The target is PRTRC system protein E from a Lentisphaeria bacterium, possibly a single domain of it.

Target sequence: MLLKELSKIAAQSGNSRLVISYNGDDKYALGVSDGVTTPLVVNGTLVELQTAIAEKLPGYLELAAKEAAEKKAKEEAARHEAEVKAVETKLKQEAAARKAAEKKAAEENKAAQGELSLF

Starting antibody Fv, numbered sequentially along each chain: VH: QVQLQQSGAELARPGASVKLSCKASGYSFNMFTVSWVKQRTGQGLEWIGENYLLFDLIYHNEKFRGKATLTADKSSSTAYVQLSSLTSEDSAVYFCARKDYLDNLAYWGQGTLVTVSA VL: DVLMTQTPLSLPVSLGDQASISCRSSQSLTSSSLFTSFEWYLQKPGQSPKLLIYKISKRSSGVPDRFSGSGSGTDFTLKISRVEAEDLGVYYCFQRFGKLATFGGGTKLEIK

Modelled complex:
């Protein structure tokens, strides 16, 4: 059923569009898109559209599923890489802060010892 | 009857940009996909990409990412390809073509020659 | 990406000869739902390309029955049973696979 198959696309990508446009003289355009996959677009009479949809829809659904899976994998990889970099940055910042605090403490201790050595 | 009338020859310098046009007549422009094809002198055909006008979605051959920008003006039934940062490798004839409902490139414009010379 | 290798690059013939042009893909096409079209185009000198064959074997409107297409998997063939002068020019195969489309390198059909 067309609606069942389109709902799968919407669930995968979070978006799908079905467009039917009339062009007079019993001619129509029908389009299916999820915004990322090469759209399915057919033109003709309603009978011609029904035939073209039946022929092309299985291929479109497979392509859309593959594109959705690739997008999800890329997002997961990017999220993981960003998490690693954020941890690295935080560790570098903490190490720099520790070094600065150690240097400041050493300078204060040296000054205090200098004062003590004048007696 | 379906016609695709392309703009005239372009002579450009390296580093420049040109915008080629493809004016459609004889059909409902918004309902059909327009494709663009490059052919260097004495060489074969190369698919650039296409504009799915029904959805305002554009797909490019990866080779042309950043080089070719496809647009359209629906009110004038005109498709465009803009070529940026021109080099001698961009010297070619550029065709527009309209897909039929079977995804064939059934209707072609006459081509626009772009010559890039220093 | 799918690469299309078209052979021969040049095919000299006499009028009336049979001609055969081959197009080979870098991966199987007909076994994949990502494969959505396969066509042959003819470009005569100074002209835009014209569609000859679509869906591997179906002739476009007005194309004579001396043109036939066949193929599956990675191997596709265009045959012309009796070459006429109007058949001379460069032939290109063309396919769509996923988001991409690719022309073959072309075969020039010319008189010996």
């Amino acid at each position: 059923m067309l609606l069942k198959e389109l709902s799968k696309i919407a669930a995968q990508s979070g978006n799908s569009r079905l467009v039917i446009s009339y062009n007079g003289d019993d001619k129509y355009a029908l389009g299916v898109s999820d915004g990322v996959t090469t759209p399915l677009v057919v033109n003709g009479t309603l009978v011609e559209l029904q035939t073209a949809i039946a022929e092309k829809l299985p291929g479109y659904l497979e392509l859309a599923a593959k594109e959705a899976a690739e997008k999800k994998a890329k997002e997961e990889a990017a999220r993981h890489e960003a998490e690693v970099k954020a941890v690295e940055t935080k560790l570098k910042q903490e190490a720099a802060a520790r070094k600065a605090a150690e240097k400041k403490a050493a300078e204060e201790n040296k000054a205090a010892q200098g004062e003590l050595s004048l007696f | 009857q379906v016609q695709l009338q392309q703009s005239g020859a372009e002579l450009a310098r390296p580093g420049a940009s040109v915008k080629l046009s493809c004016k459609a007549s004889g059909y409902s422009f918004n309902m059909f996909t327009v494709s663009w094809v490059k052919q260097r002198t004495g060489q074969g055909l190369e698919w650039i990409g296409e504009n799915y006008l029904l959805f305002d979605l554009i797909y490019h051959n990866e080779k042309f990412r950043g080089k070719a920008t496809l647009t359209a003006d629906k009110s004038s039934s005109t498709a465009y390809v803009q070529l940026s940062s021109l080099t001698s490798e961009d010297s070619a004839v550029y065709f527009c073509a309209r897909k039929d409902y079977l995804d064939n490139l059934a209707y072609w414009g006459q081509g626009t020659l772009v010559t890039v010379s220093a | 990406d799918v690469l299309m290798t078209q052979t021969p690059l040049s095919l000299p013939v006499s009028l009336g000869d049979q001609a055969s042009i081959s197009c080979r893909s870098s991966q199987s096409l007909t076994s994949s739902s990502l494969f959505t079209s396969f066509e042959w185009y003819l470009q005569k000198p100074g002209q835009s390309p014209k569609l000859l064959i679509y869906k591997i074997s179906k002739r476009s409107s007005g194309v004579p029955d001396r043109f036939s297409g066949s193929g599956s998997g990675t191997d596709f063939t265009l045959k012309i049973s009796r070459v006429e002068a109007e058949d001379l020019g460069v032939y290109y195969c063309f396919q769509r696979f996923g988001k991409l489309a690719t022309f073959g390198g072309g075969t020039k059909l010319e008189i010996k």

All structures and effects described here come from comparing computed models of the complex, and none has been measured.

Judged against the starting design, which is the initial reference, VH F32I+Y52R+L54P+Y101R is predicted to confer greatly diminished binding. In the reference, VH F32 and Y101 lie against target N43, VH Y52 against target T38, P39 and V41, and VH L54 against target V19. The candidate cannot be placed reliably on the target, so no single mutation can be blamed, and all are dropped.

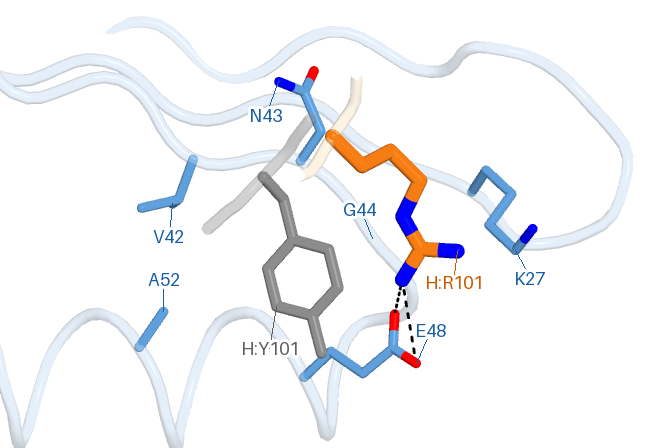
VH Y101R near target V42, N43 and E48, with the old side chain in gray, the new one in orange and target residues in blue. The close-ups each come from a single predicted structure, whose polar contacts are dashed; the description keeps to bonds found in a majority of the models.

The VH Y52W variant is modelled as a far worse binder than the reference. The CDR-H2 tyrosine sits where the target loop bearing T38 and P39 meets the strand at V41, and with tryptophan no dependable binding mode emerges. The larger ring system may not fit there. Tyrosine stays.

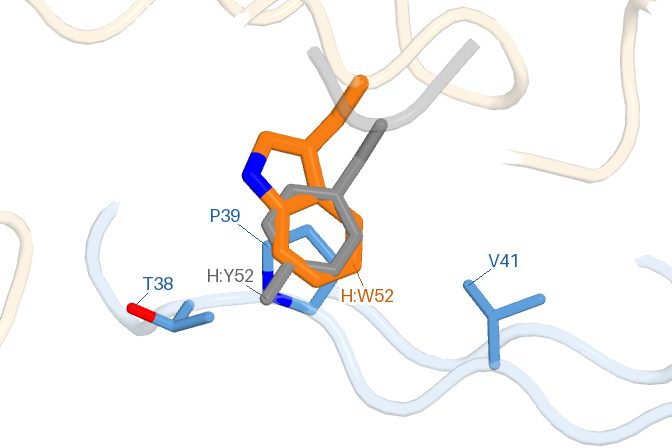
VH Y52W with target T38, P39 and V41.

Here is what VH Y101N does to this binder: it raises predicted affinity. The CDR-H3 tyrosine rests on target N43 and hydrogen-bonds through its own backbone to target K56. Asparagine keeps both interactions, adds contact with target V42 and forms a hydrogen bond to the backbone of target N43. A short amide seems well suited to the backbone groups of this strand. This candidate becomes the reference.

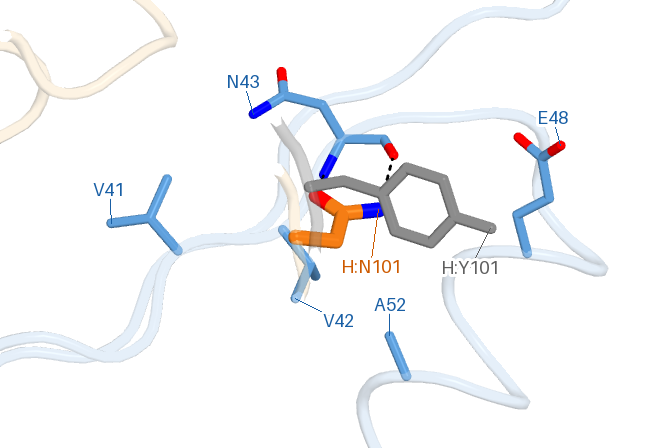
VH Y101N with target V41, V42 and N43.

Against the reference, VH F32V confers essentially no change in predicted binding. The CDR-H1 phenylalanine leans on target N43, whereas valine only grazes target V41 and N43. Elsewhere, CDR-L3 gains hydrogen bonds to target V36 and T38, while VH Y59 loses its bond to target V36 and VL K99 its salt bridge to target E67. The gains and losses may cancel, and phenylalanine is retained.

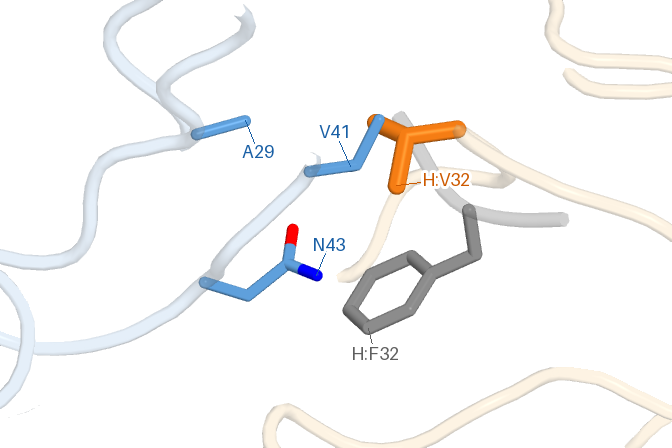
VH F32V with target A29, V41 and N43.

The variant with VH F32L+Y52M+D103W and VL L34F is computed to be a far worse binder than the reference. It alters side chains that touch target N43, T38, P39 and L63, and removes the carboxylate of VH D103, which pairs with target K56. The model finds no convincing arrangement of the complex, leaving the individual effects unknown. None of these mutations is kept.

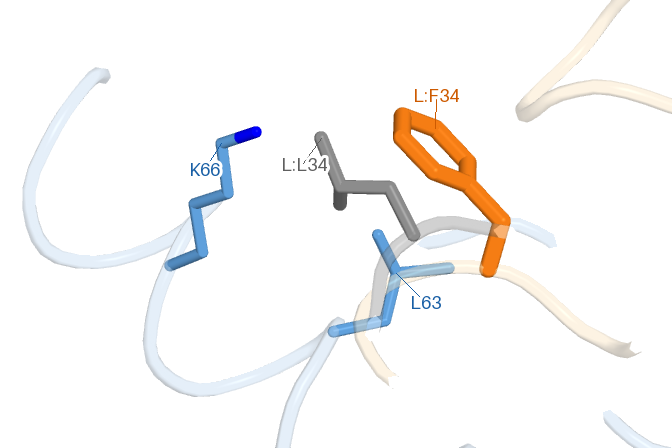
VL L34F with target L63 and K66.

Combining VH S28N+Y52L+L102Y with VL L34K lowers predicted affinity. VH N28 preserves the serine's hydrogen bond to target N23, and VH Y102 bonds to target E55, which leucine hardly reached. However, VH L52 holds target P39 without T38, and VL K34 gives up the leucine's contact with target L63. VH Y59 also loses its hydrogen bonds to the backbone of target V36 and T37. A looser hold on that loop could outweigh the gains, though the cause is not isolated. The reference stands.

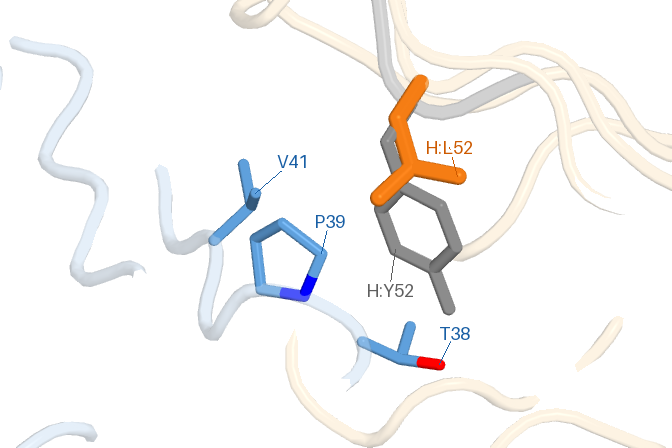
VH Y52L with target T38, P39 and V41.

Judged against the reference, VH N101E is expected to confer diminished binding. Glutamate still touches target N43, but the bond to that residue's backbone is gone, along with the contacts to target V42 and K56. VH M31 also loses its backbone hydrogen bond to target N43. Glutamate is longer than asparagine and cannot donate a side-chain hydrogen bond, which may explain the poorer fit. Asparagine stays.

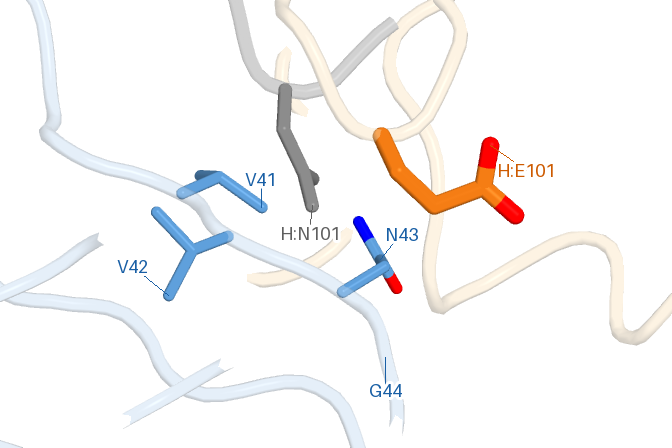
VH N101E with target V41, V42, N43 and G44.

The variant carrying VH M31Q+Y52F+N101T and VL G98L is a worse predicted binder than the reference. VH Q31 adds hydrogen bonds to target S21 and the backbone of target Y22, VH F52 keeps the tyrosine's packing, and VL L98 settles against target T38 and L63, which glycine only brushed. VH T101, like glutamate, retains only the contact with target N43. That loss is a plausible cause, but the other mutations cannot be cleared. The set is discarded.

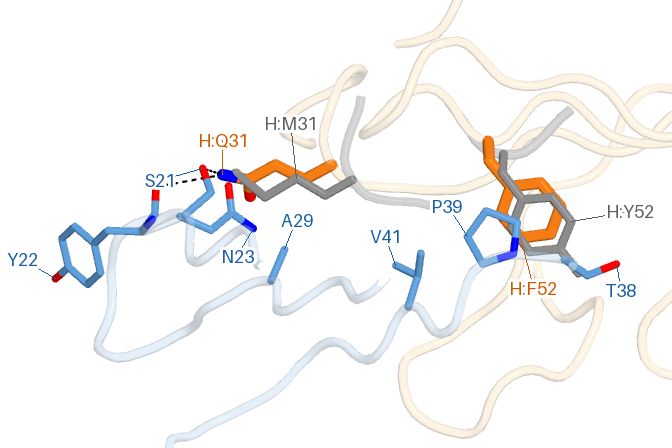
VH M31Q+Y52F with target S21, Y22, N23, T38 and P39.

Here is what VH L102D does: it raises modelled affinity. The CDR-H3 leucine scarcely meets target E55, while aspartate forms a salt bridge with the neighbouring helix residue, target K56. VH D103 loses its own bridge to that lysine, and contacts with target G35 and K66 also lapse, so the contacts do not fully explain the gain. An acid may simply suit the lysine's surroundings better than an underused hydrophobic group. This candidate is the new reference.

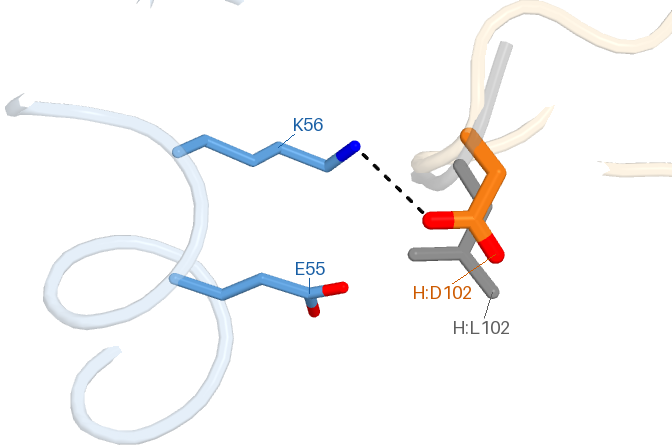
VH L102D with target E55 and K56.

Relative to the reference, VH N101H is predicted to confer sharply diminished binding. Histidine keeps the contact with target V42 and the backbone bond to target K56, but neither packs against target N43 nor bonds to its backbone. The ring probably cannot place a polar group where the amide does, although the contacts alone do not account for so large a drop. Asparagine is kept.

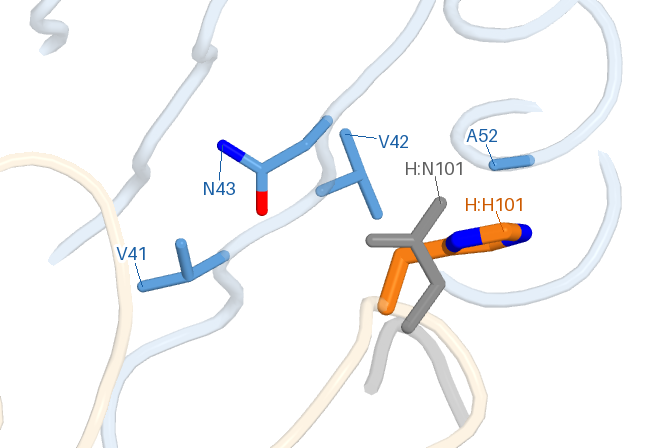
VH N101H with target V41, V42 and N43.

The VL G98N variant is modelled as about as good a binder as the reference. This CDR-L3 glycine already bonds through its backbone to target T38. Asparagine adds hydrogen bonds to the backbone and side chain of target T38 and to target E67, while VL L34 loses touch with target K66. The new bonds may only repay the cost of taking polar groups out of water. Glycine remains.

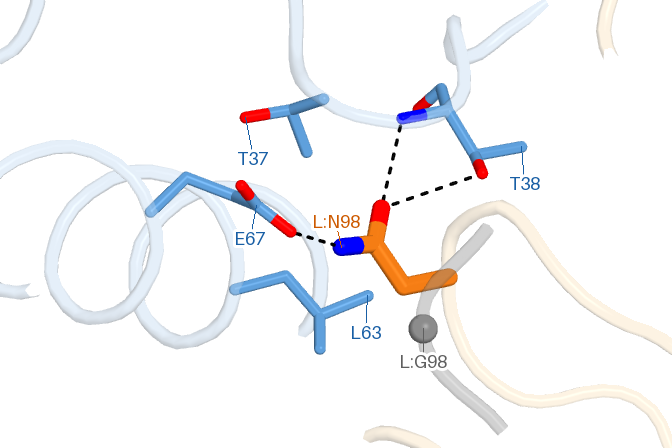
VL G98N with target T37, T38, L63 and E67.

Introducing VH M31F raises predicted affinity. The CDR-H1 methionine lies on target S21 and A29, with its backbone bonded to target N43. Phenylalanine preserves all of this and also covers target N23. A flat, fairly rigid ring likely suits this patch of small side chains on the target's strands better than flexible methionine does. The candidate becomes the reference.

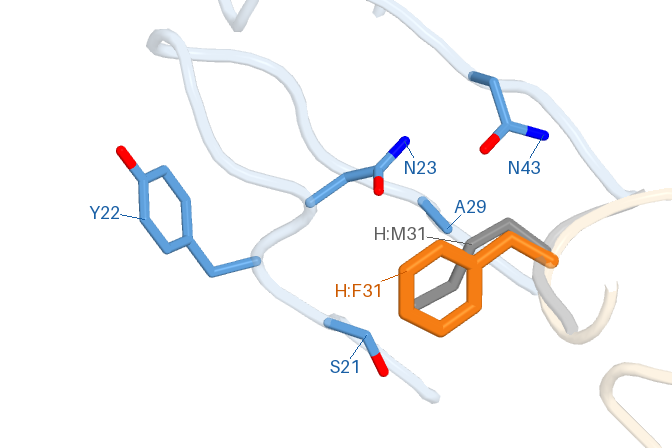
VH M31F with target S21, N23, A29 and N43.

Judged against this updated reference, VL G98N confers no appreciable change in computed binding. Here glycine makes only glancing contact with target T38. Asparagine again bonds to target T38 and E67, and both it and VL F97 now touch target L63. The richer contacts still bring no clear benefit, so the mutation is not adopted.

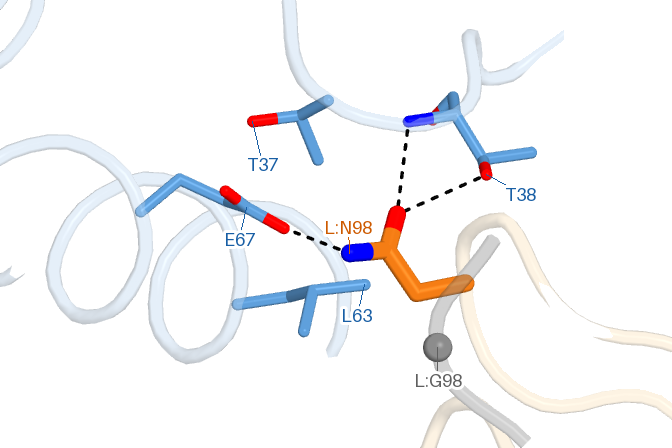
VL G98N with target T38, L63 and E67.

The variant combining VH F55L with VL S33Y+L34E+G98N is a better predicted binder than the reference. In CDR-H2, VH L55 keeps the phenylalanine's packing on target V19, G31, P39 and V41, gives up target V32 and S33, and meets target R17 through a backbone hydrogen bond. Nearby, VH L54 shifts from target V41 to A29 and L30, and VH Y52 from target T38 to V41.

In CDR-L1, VL Y33 packs against target L63, where serine only skimmed target E62 and K66. VL E34 has no lasting contact, so the tyrosine appears to take over from the old leucine at target L63. VL N98 again bonds to target T38 and E67. Since that mutation is neutral alone, the gain probably involves the others, but none can be credited individually. The whole set is carried forward.

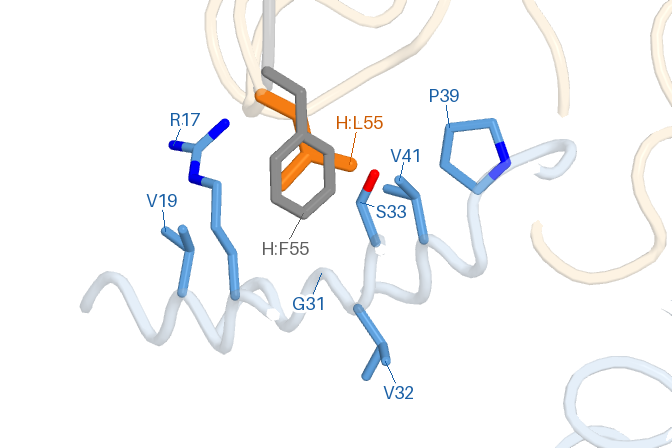
VH F55L with target R17, V19, G31, P39 and V41.

This last candidate is the best overall. It carries VH M31F+F55L+Y101N+L102D and VL S33Y+L34E+G98N, and is predicted to bind far better than the starting design, with a confidently modelled interface.

Final sequence: VH: QVQLQQSGAELARPGASVKLSCKASGYSFNFFTVSWVKQRTGQGLEWIGENYLLLDLIYHNEKFRGKATLTADKSSSTAYVQLSSLTSEDSAVYFCARKDNDDNLAYWGQGTLVTVSA VL: DVLMTQTPLSLPVSLGDQASISCRSSQSLTSSYEFTSFEWYLQKPGQSPKLLIYKISKRSSGVPDRFSGSGSGTDFTLKISRVEAEDLGVYYCFQRFNKLATFGGGTKLEIK

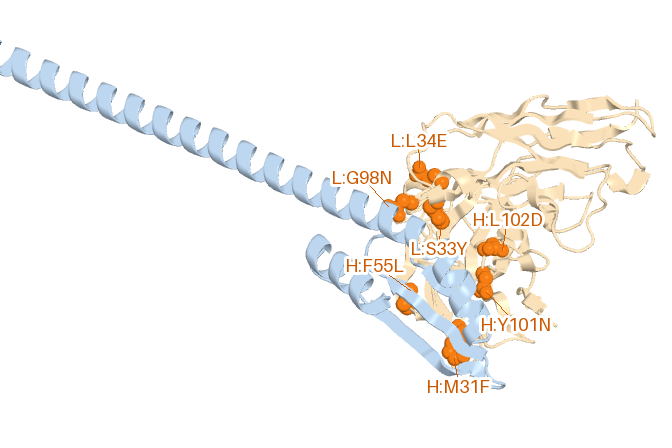
The whole final complex, with the target in pale blue, the binder in pale orange and side chains that differ from the start as orange spheres.

Against this target, the predictions favor hydrophobic cover on the strands, anchored by well-placed hydrogen bonds. The clearest preference is for asparagine at VH 101, bonding to the backbone of target N43. Phenylalanine at VH 31 covers target S21, N23 and A29, and leucines at VH 54 and 55 cover the surface around target V19. VH Y52 lies on target P39 and V41, while VH Y59 bonds to the loop backbone at target V36 and T37.

Along the helical surface, the models favor acidic CDR-H3 residues near target K56. In the final complex VH D103 makes that salt bridge and VH D102 sits close to the like-charged target E55, so the exact pairing is uncertain. VL K55 and K99 pair with target E55 and E67, and VL Y33 covers target L63. VH 32 tolerates valine, and VL 98 accepts glycine or asparagine.

The predictions argue against glutamate, histidine or a return to tyrosine at VH 101, and against tryptophan at VH 52. Every candidate that replaces VH Y52 fares worse, though only tryptophan is tested alone. Extra hydrogen bonds are not enough by themselves to raise predicted affinity, so the existing hold on target N43 and the V36 to P39 loop is worth preserving.